# Changing a nanobody against an Ammoniphilus protein

A glutamate in a loop of the target marks this binding site, offering a charged tip, a nonpolar stem and a backbone that can form hydrogen bonds. The target is an oxidoreductase molybdopterin-binding domain-containing protein from an unclassified Ammoniphilus, possibly just one domain of it. The binder is a 120-residue nanobody. Every structure and outcome here is computed, and none is measured.

Target sequence: MDWKLCITDPSQEKRIISLEDMERWKDASVPVEDVVPGKQAEAVYLKKIFEELNIPMKNFTQAKVEAEDGFSQQVDRENLETSFLVYKQKGELLTKGFPARLYVPSAPDCLNVKSVVLIELN

Starting nanobody: DVQLVESGGGLVQPGGSLRLSCAASGDILMILSMGWYRQAPGKQRELVATISLSGSIKYADSVKGRFTISRDNAKNTVYLQMNSLRPEDTAVYYCNARVITSTVGSQDYWGQGTLVTVSS

Computed backbone of the complex, before any changes:
Amino acid sequence: MDWKLCITDPSQEKRIISLEDMERWKDASVPVEDVVPGKQAEAVYLKKIFEELNIPMKNFTQAKVEAEDGFSQQVDRENLETSFLVYKQKGELLTKGFPARLYVPSAPDCLNVKSVVLIELN
Amino acid sequence: DVQLVESGGGLVQPGGSLRLSCAASGDILMILSMGWYRQAPGKQRELVATISLSGSIKYADSVKGRFTISRDNAKNTVYLQMNSLRPEDTAVYYCNARVITSTVGSQDYWGQGTLVTVSS
Repeated sequence: MDWKLCITDPSQEKRIISLEDMERWKDASVPVEDVVPGKQAEAVYLKKIFEELNIPMKNFTQAKVEAEDGFSQQVDRENLETSFLVYKQKGELLTKGFPARLYVPSAPDCLNVKSVVLIELN
Repeated sequence: DVQLVESGGGLVQPGGSLRLSCAASGDILMILSMGWYRQAPGKQRELVATISLSGSIKYADSVKGRFTISRDNAKNTVYLQMNSLRPEDTAVYYCNARVITSTVGSQDYWGQGTLVTVSS
């Protein structure tokens, strides 16, 4: 499958994240065990992605996170500080939630969005 | 701008087969899904089949077991293999794609349609 995720930065420029990017940016310190049983998930912090794209978090106040079926969720910048994307489980790309699941630990009820394809920063 | 171009429609006898193709081109950053809808005269456009970025496939009940959707990601192309065609399958078949472009978020695009007529 072609793994891709799109980020629209605050200047409206669209950036495509590849699987190779995620492999370079993955972080073993992400607390995936709190949301994925078995501690065999691979994840990247959203703030790491923003850093690599040279998008300062002060340049936006929220994100609209959109799933492949069109479902969307607004997430405030403060809640994005600890948010992360899970893109692999047990060494394999996700079957449920492909390409990635967003987890927002600081939001009520441990908000998550499956099958994230687009994140628009505003 | 995104263009979807269908091909493969035509006249076929009941029980026959046709294969539709739809190629997407233009300002495409990501294709989130592609699929086929159809519209018979006097009826609403209805879903026939879709295939998503994740590879999830959905069929209308009326075509399950007879139609098969597939895709070629390198060509931004979706196919519909239609077997065991019936007169009630007669319709204009429209390609649909949900696409992220350089200027807008996800949006639906439609082809101009290809006519399939099933008649003896």

Numbering runs sequentially along each chain, not by an antibody scheme. The glutamate is target E68, and the binder's CDR2 loop meets both it and target F98. CDR1 and CDR3 lie against strands bearing target C6, K14, V117 and L118. Each mutant is compared with the template, the best design so far.

## I100V

Binder I100, in CDR3, rests against target C6, K14 and L118. With I100V in place, the binder is predicted to underperform the template. Valine keeps only the K14 contact. It is one carbon smaller, and probably falls short of the nonpolar surface formed by C6 and L118.

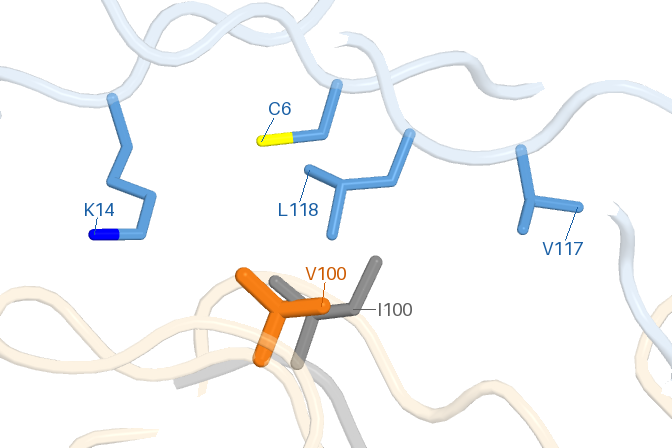
I100V beside target C6, K14, V117 and L118, with the old side chain gray, the new one orange and target residues blue. Only one of the repeated predictions is pictured each time, with dashes for its possible hydrogen bonds; a bond that most other predictions lack is treated as absent in the text.

## G105N

Binder G105, in CDR3, only grazes target K14, L118 and E120. With G105N, the modelled complex seems just as tightly bound, so the template stays. Asparagine hydrogen-bonds to target T8, K14 and E120 and leans on K14 and L118, while binder V104 loses its backbone bond to K14. The new polar contacts may do little more than replace bonds to water.

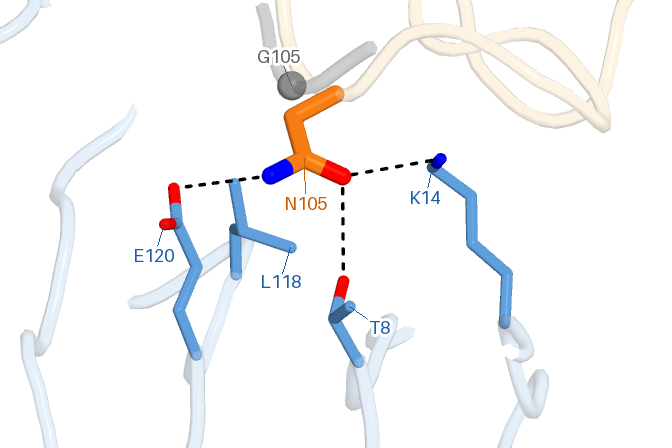
G105N with target T8, K14, L118 and E120.

## I100F

This change puts an aromatic ring where binder I100 meets target C6, K14 and L118. I100F is predicted to make a far poorer binder than the template. The mutant cannot be placed reliably on the target, so its contacts are unknown. Together with the valine result, this suggests a space that closely fits isoleucine.

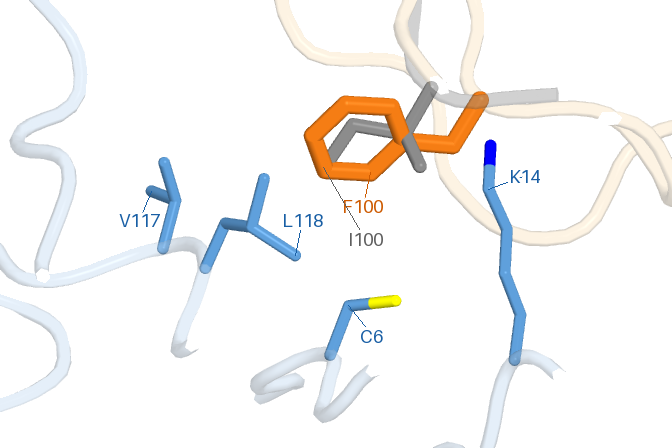
I100F with target C6, K14, V117 and L118.

## V104R

Binder V104, in CDR3, hydrogen-bonds to target K14 through its backbone. The computed binding outlook for V104R is neutral, and valine stays. Arginine keeps that bond and adds nothing, as might be expected of a contact that does not involve the side chain.

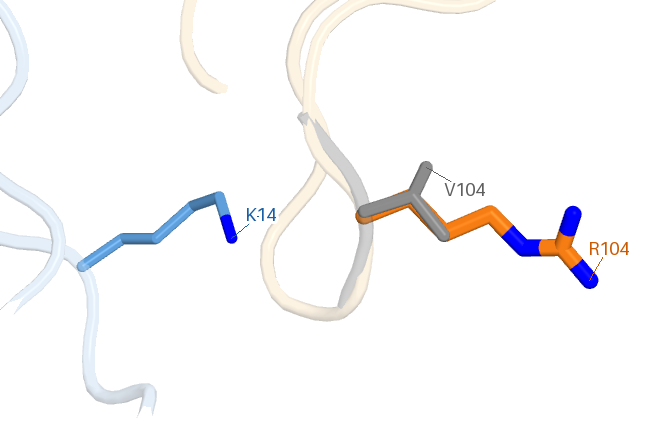
V104R with target K14.

## S52R

Binder S52, in CDR2, lies at the edge of contact with target E68. With S52R in place, the binder is predicted to match the template, which stands. Arginine lies along target E68 and D69 but forms no salt bridge with either. Its added contact may be offset by the cost of restraining a flexible, charged side chain.

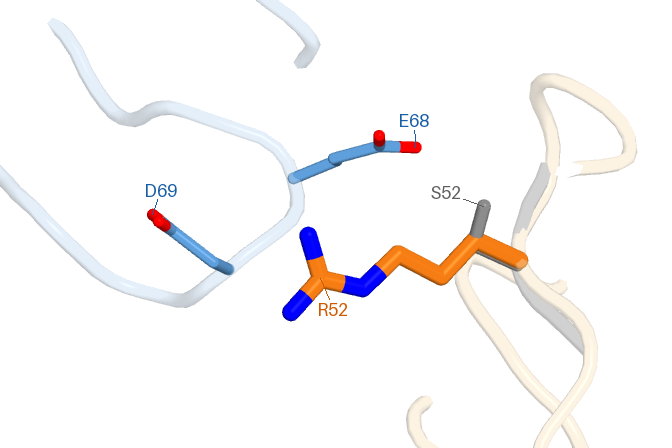
S52R with target E68 and D69.

## L32I

Binder L32, in CDR1, sits against target V117. With L32I, the modelled complex seems more tightly bound, and this mutant becomes the template. Isoleucine keeps V117 and also reaches target E68. Binder L53 gains target P99, while binder M30 leaves target C6 and I16. Branching nearer the backbone may suit this spot, though the benefit could come from the shifts around it.

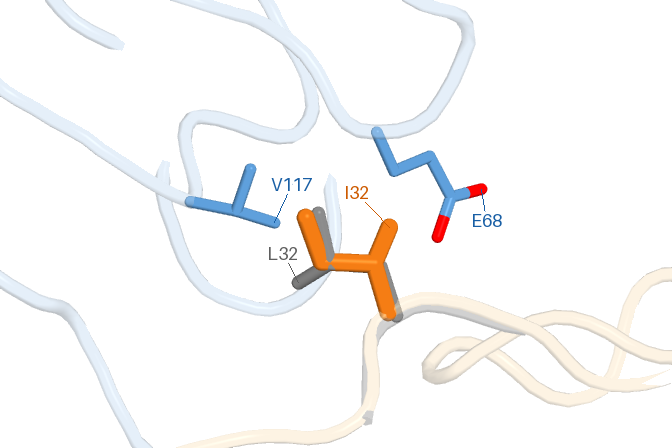
L32I with target E68 and V117.

## S54L

Binder S54, in CDR2, hydrogen-bonds to target E68 through both backbone and side chain, and touches target F98. S54L is predicted to give a poorer binder than the template. Leucine contacts target M1 and F98 but gives up the bonds to E68. Binder L53 gains a backbone bond to E68, and binder M30 loses target L5. Nonpolar contact seems a poor substitute for a small hydroxyl beside the carboxylate.

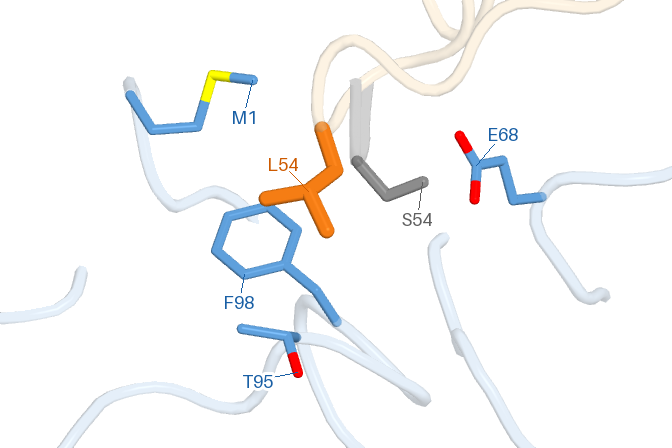
S54L with target M1, E68, T95 and F98.

## L29F

Binder L29, in CDR1, leans on target K14. The predicted binding outlook for L29F is negative. The ring reaches target C6, K14 and I16, binder S52 settles against target E68, and binder T101 gains a backbone bond to K14. However, binder M30 loses target L5, and binder L53 loses target F98 and P99. The bulkier residue may shift the nanobody enough to weaken CDR2's hold.

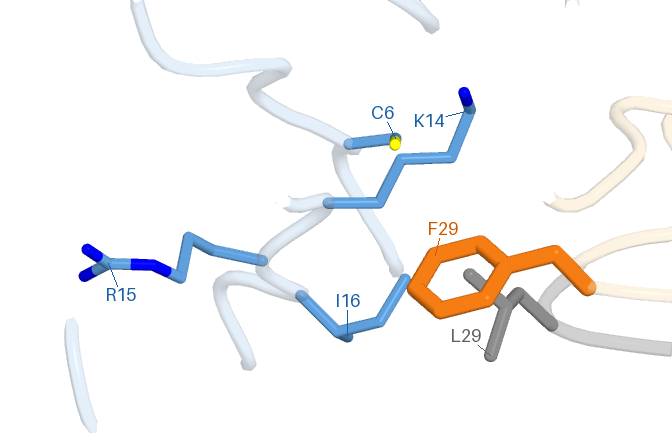
L29F with target C6, K14, R15 and I16.

## S52F

In the current template, binder S52 hydrogen-bonds to target E68. With S52F in place, the binder is predicted to outbind the template, and the change is carried forward. Phenylalanine lies against target E68 and D69. Binder L53 gains a backbone bond to E68, while binder V104 loses its own to target K14. A rigid, neutral ring may cover the nonpolar parts of this acidic loop at less cost than arginine does.

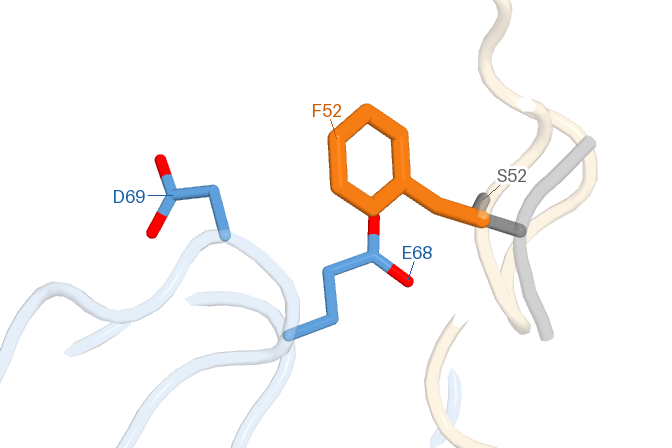
S52F with target E68 and D69.

## F52G

This change removes the ring with which binder F52 covers target E68 and D69. With F52G, the modelled complex seems more loosely bound. Glycine hardly reaches E68, and binder S54 loses its bonds to that residue, although binder V104 regains its bond to target K14. The ring probably helps hold CDR2 in position as well as supplying contact.

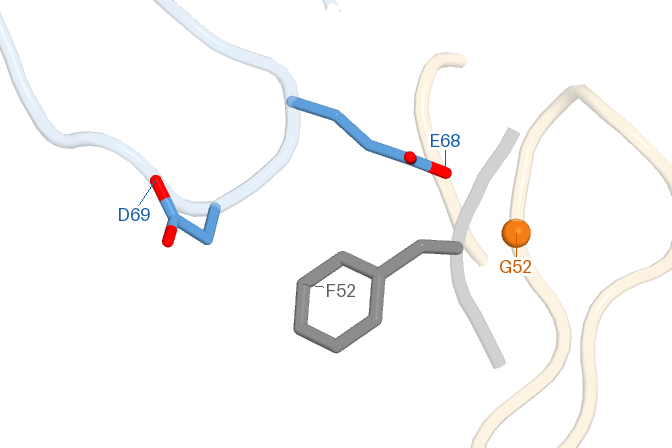
F52G with target E68 and D69.

## L53F

Binder L53, in CDR2, touches target F98 and P99 and bonds to target E68 through its backbone. L53F is predicted to make a better binder, and it joins L32I and S52F in the template. Phenylalanine keeps all those contacts and adds target K4 and V117. The broader ring likely fills out a nonpolar patch that includes the lysine's stem.

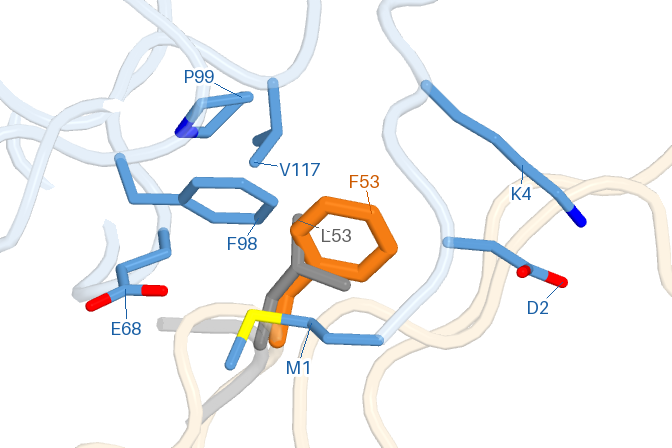
L53F with target M1, D2, K4, E68, F98, P99 and V117.

## F52W

Here a larger ring replaces binder F52 against target E68 and D69. The computed binding outlook for F52W is neutral, so phenylalanine stays. Tryptophan touches E68 and hydrogen-bonds to its backbone, but loses D69. Binder V104 regains its bond to target K14, while binder F53 loses target V117. These exchanges appear to cancel, suggesting that either ring serves.

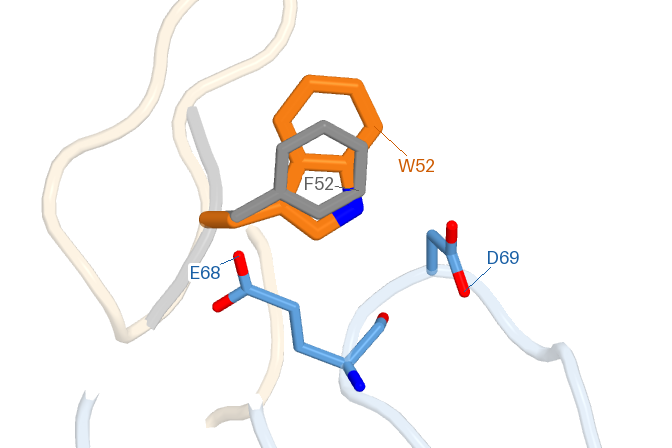
F52W with target E68 and D69.

## M30S

Binder M30, in CDR1, now lies against target K4 and V117. With M30S in place, the binder is predicted to fall far below the template. Serine instead hydrogen-bonds to target K14, which also forms a salt bridge with binder D27. Binder F53 reaches target W3, and binder R98 bonds to the backbone of target E68. Meanwhile, binder L29 and I32 lose K14 and E68, respectively. The new contacts apparently cannot replace methionine's nonpolar fit.

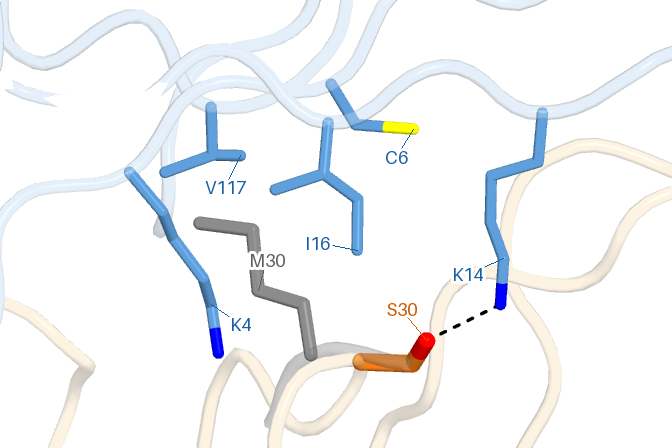
M30S with target K4, C6, K14, I16 and V117.

## S54Y

Tyrosine replaces binder S54, which bonds to target E68 and touches target F98. With S54Y, the modelled complex seems far more loosely bound. The new residue bonds to the backbone of target K4 and covers target F98, P99 and V117. Binder F53 loses F98, P99 and its bond to E68, and new bonds from binder R98 and V104 do not compensate. Like leucine, tyrosine forfeits serine's hold on E68, and it also seems to displace its neighbour.

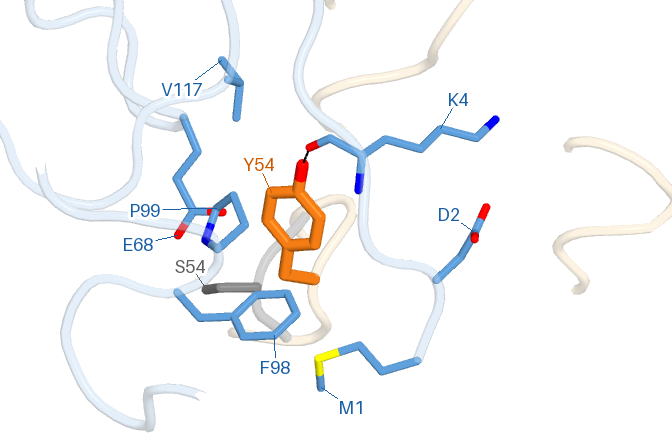
S54Y with target M1, D2, K4, E68, F98, P99 and V117.

## S102L

Binder S102, in CDR3, just brushes target K14. S102L is predicted to be on par with the template and is not kept. Leucine is equally peripheral, though binder L29 picks up target I16. This position probably offers too little target surface for a nonpolar side chain to use.

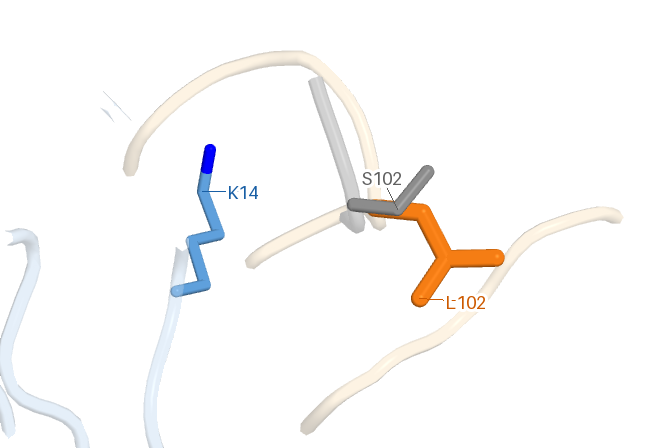
S102L with target K14.

## I32L

This change restores the original leucine where binder I32 touches target E68 and V117. The computed binding outlook for I32L is neutral, and isoleucine stays. Leucine keeps only V117, while binder V104 regains its bond to target K14. Isoleucine's earlier advantage may depend on context, mattering less now that binder F52 and F53 also engage E68.

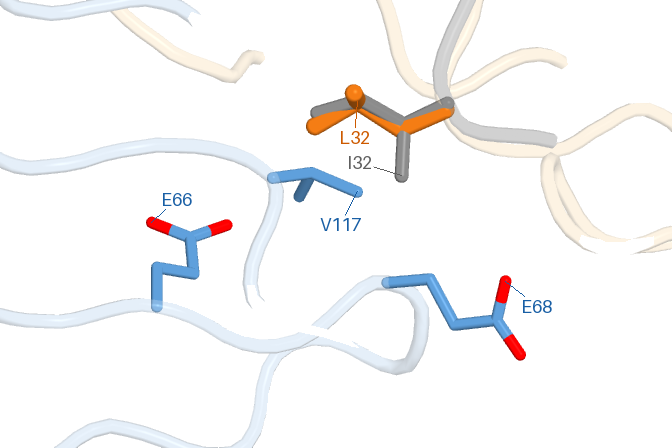
I32L with target E66, E68 and V117.

## M30W

Tryptophan takes the place of binder M30 against target K4 and V117. With M30W in place, the binder is predicted to underperform the template. The ring keeps both contacts and adds target L5 and C6, and binder V104 bonds to target K14. Binder F53 gains target D2 but loses V117 and its bond to target E68. Serine seems too small and polar here, and tryptophan bulky enough to disturb CDR2.

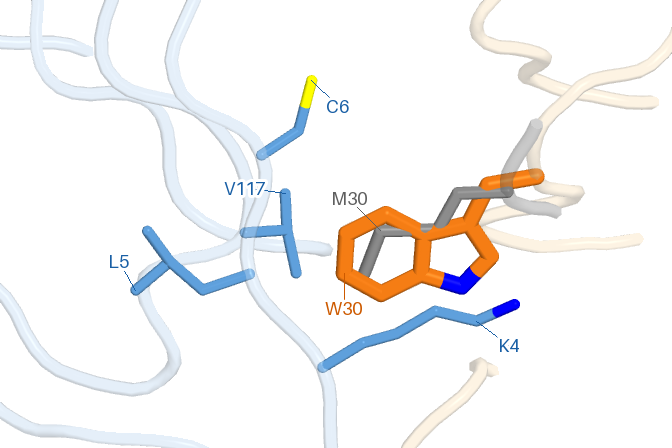
M30W with target K4, L5, C6 and V117.

## V104S

In the current template, binder V104 makes only slight contact with target K14. With V104S, the modelled complex seems just as tightly bound, and the template stays. Serine forms the backbone bond to K14. That bond comes and goes without tracking the outcomes, and neither serine nor arginine suggests that this side chain matters much.

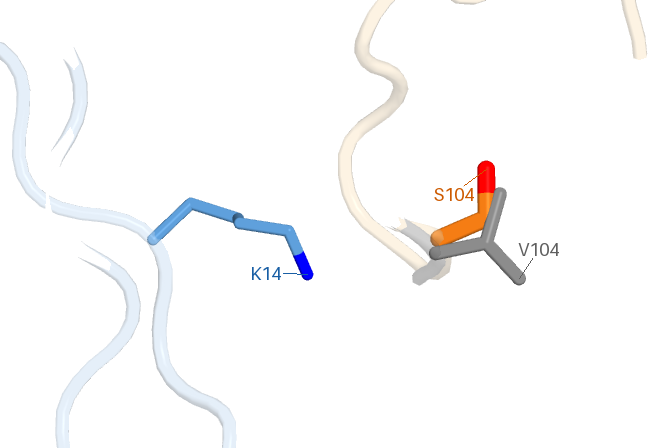
V104S with target K14.

## The final design

The best design carries L32I, S52F and L53F, and is predicted to bind far better than the starting nanobody. Its modelled interface is a confident one, and includes a salt bridge from binder R98 and a hydrogen bond from binder S106, both to target E66.

Final nanobody: DVQLVESGGGLVQPGGSLRLSCAASGDILMIISMGWYRQAPGKQRELVATIFFSGSIKYADSVKGRFTISRDNAKNTVYLQMNSLRPEDTAVYYCNARVITSTVGSQDYWGQGTLVTVSS

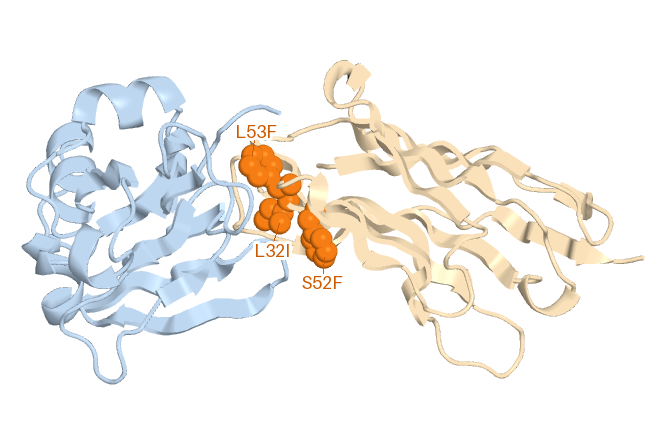
The whole final complex, with the target pale blue, the binder pale orange and side chains that differ from the start as orange spheres.

## What this target wants

The predictions favor a CDR2 built around target E68. That means an aromatic ring at binder position 52 over the acidic loop, phenylalanine at 53 against target K4, F98, P99 and V117, and a small serine at 54 to hydrogen-bond to the glutamate.

Elsewhere they favor medium-sized nonpolar side chains in the binder: leucine at 29, methionine at 30, isoleucine or leucine at 32, and isoleucine at 100 against target C6, K14 and L118. Binder positions 102, 104 and 105 tolerate the changes tried, with no predicted gain.

The predictions argue against shrinking binder positions 30, 52 or 100, putting rings at 29, 30 or 100, and enlarging 54. Extra contacts repeatedly fail to help when they loosen CDR2's hold on target E68 or the patch around target F98.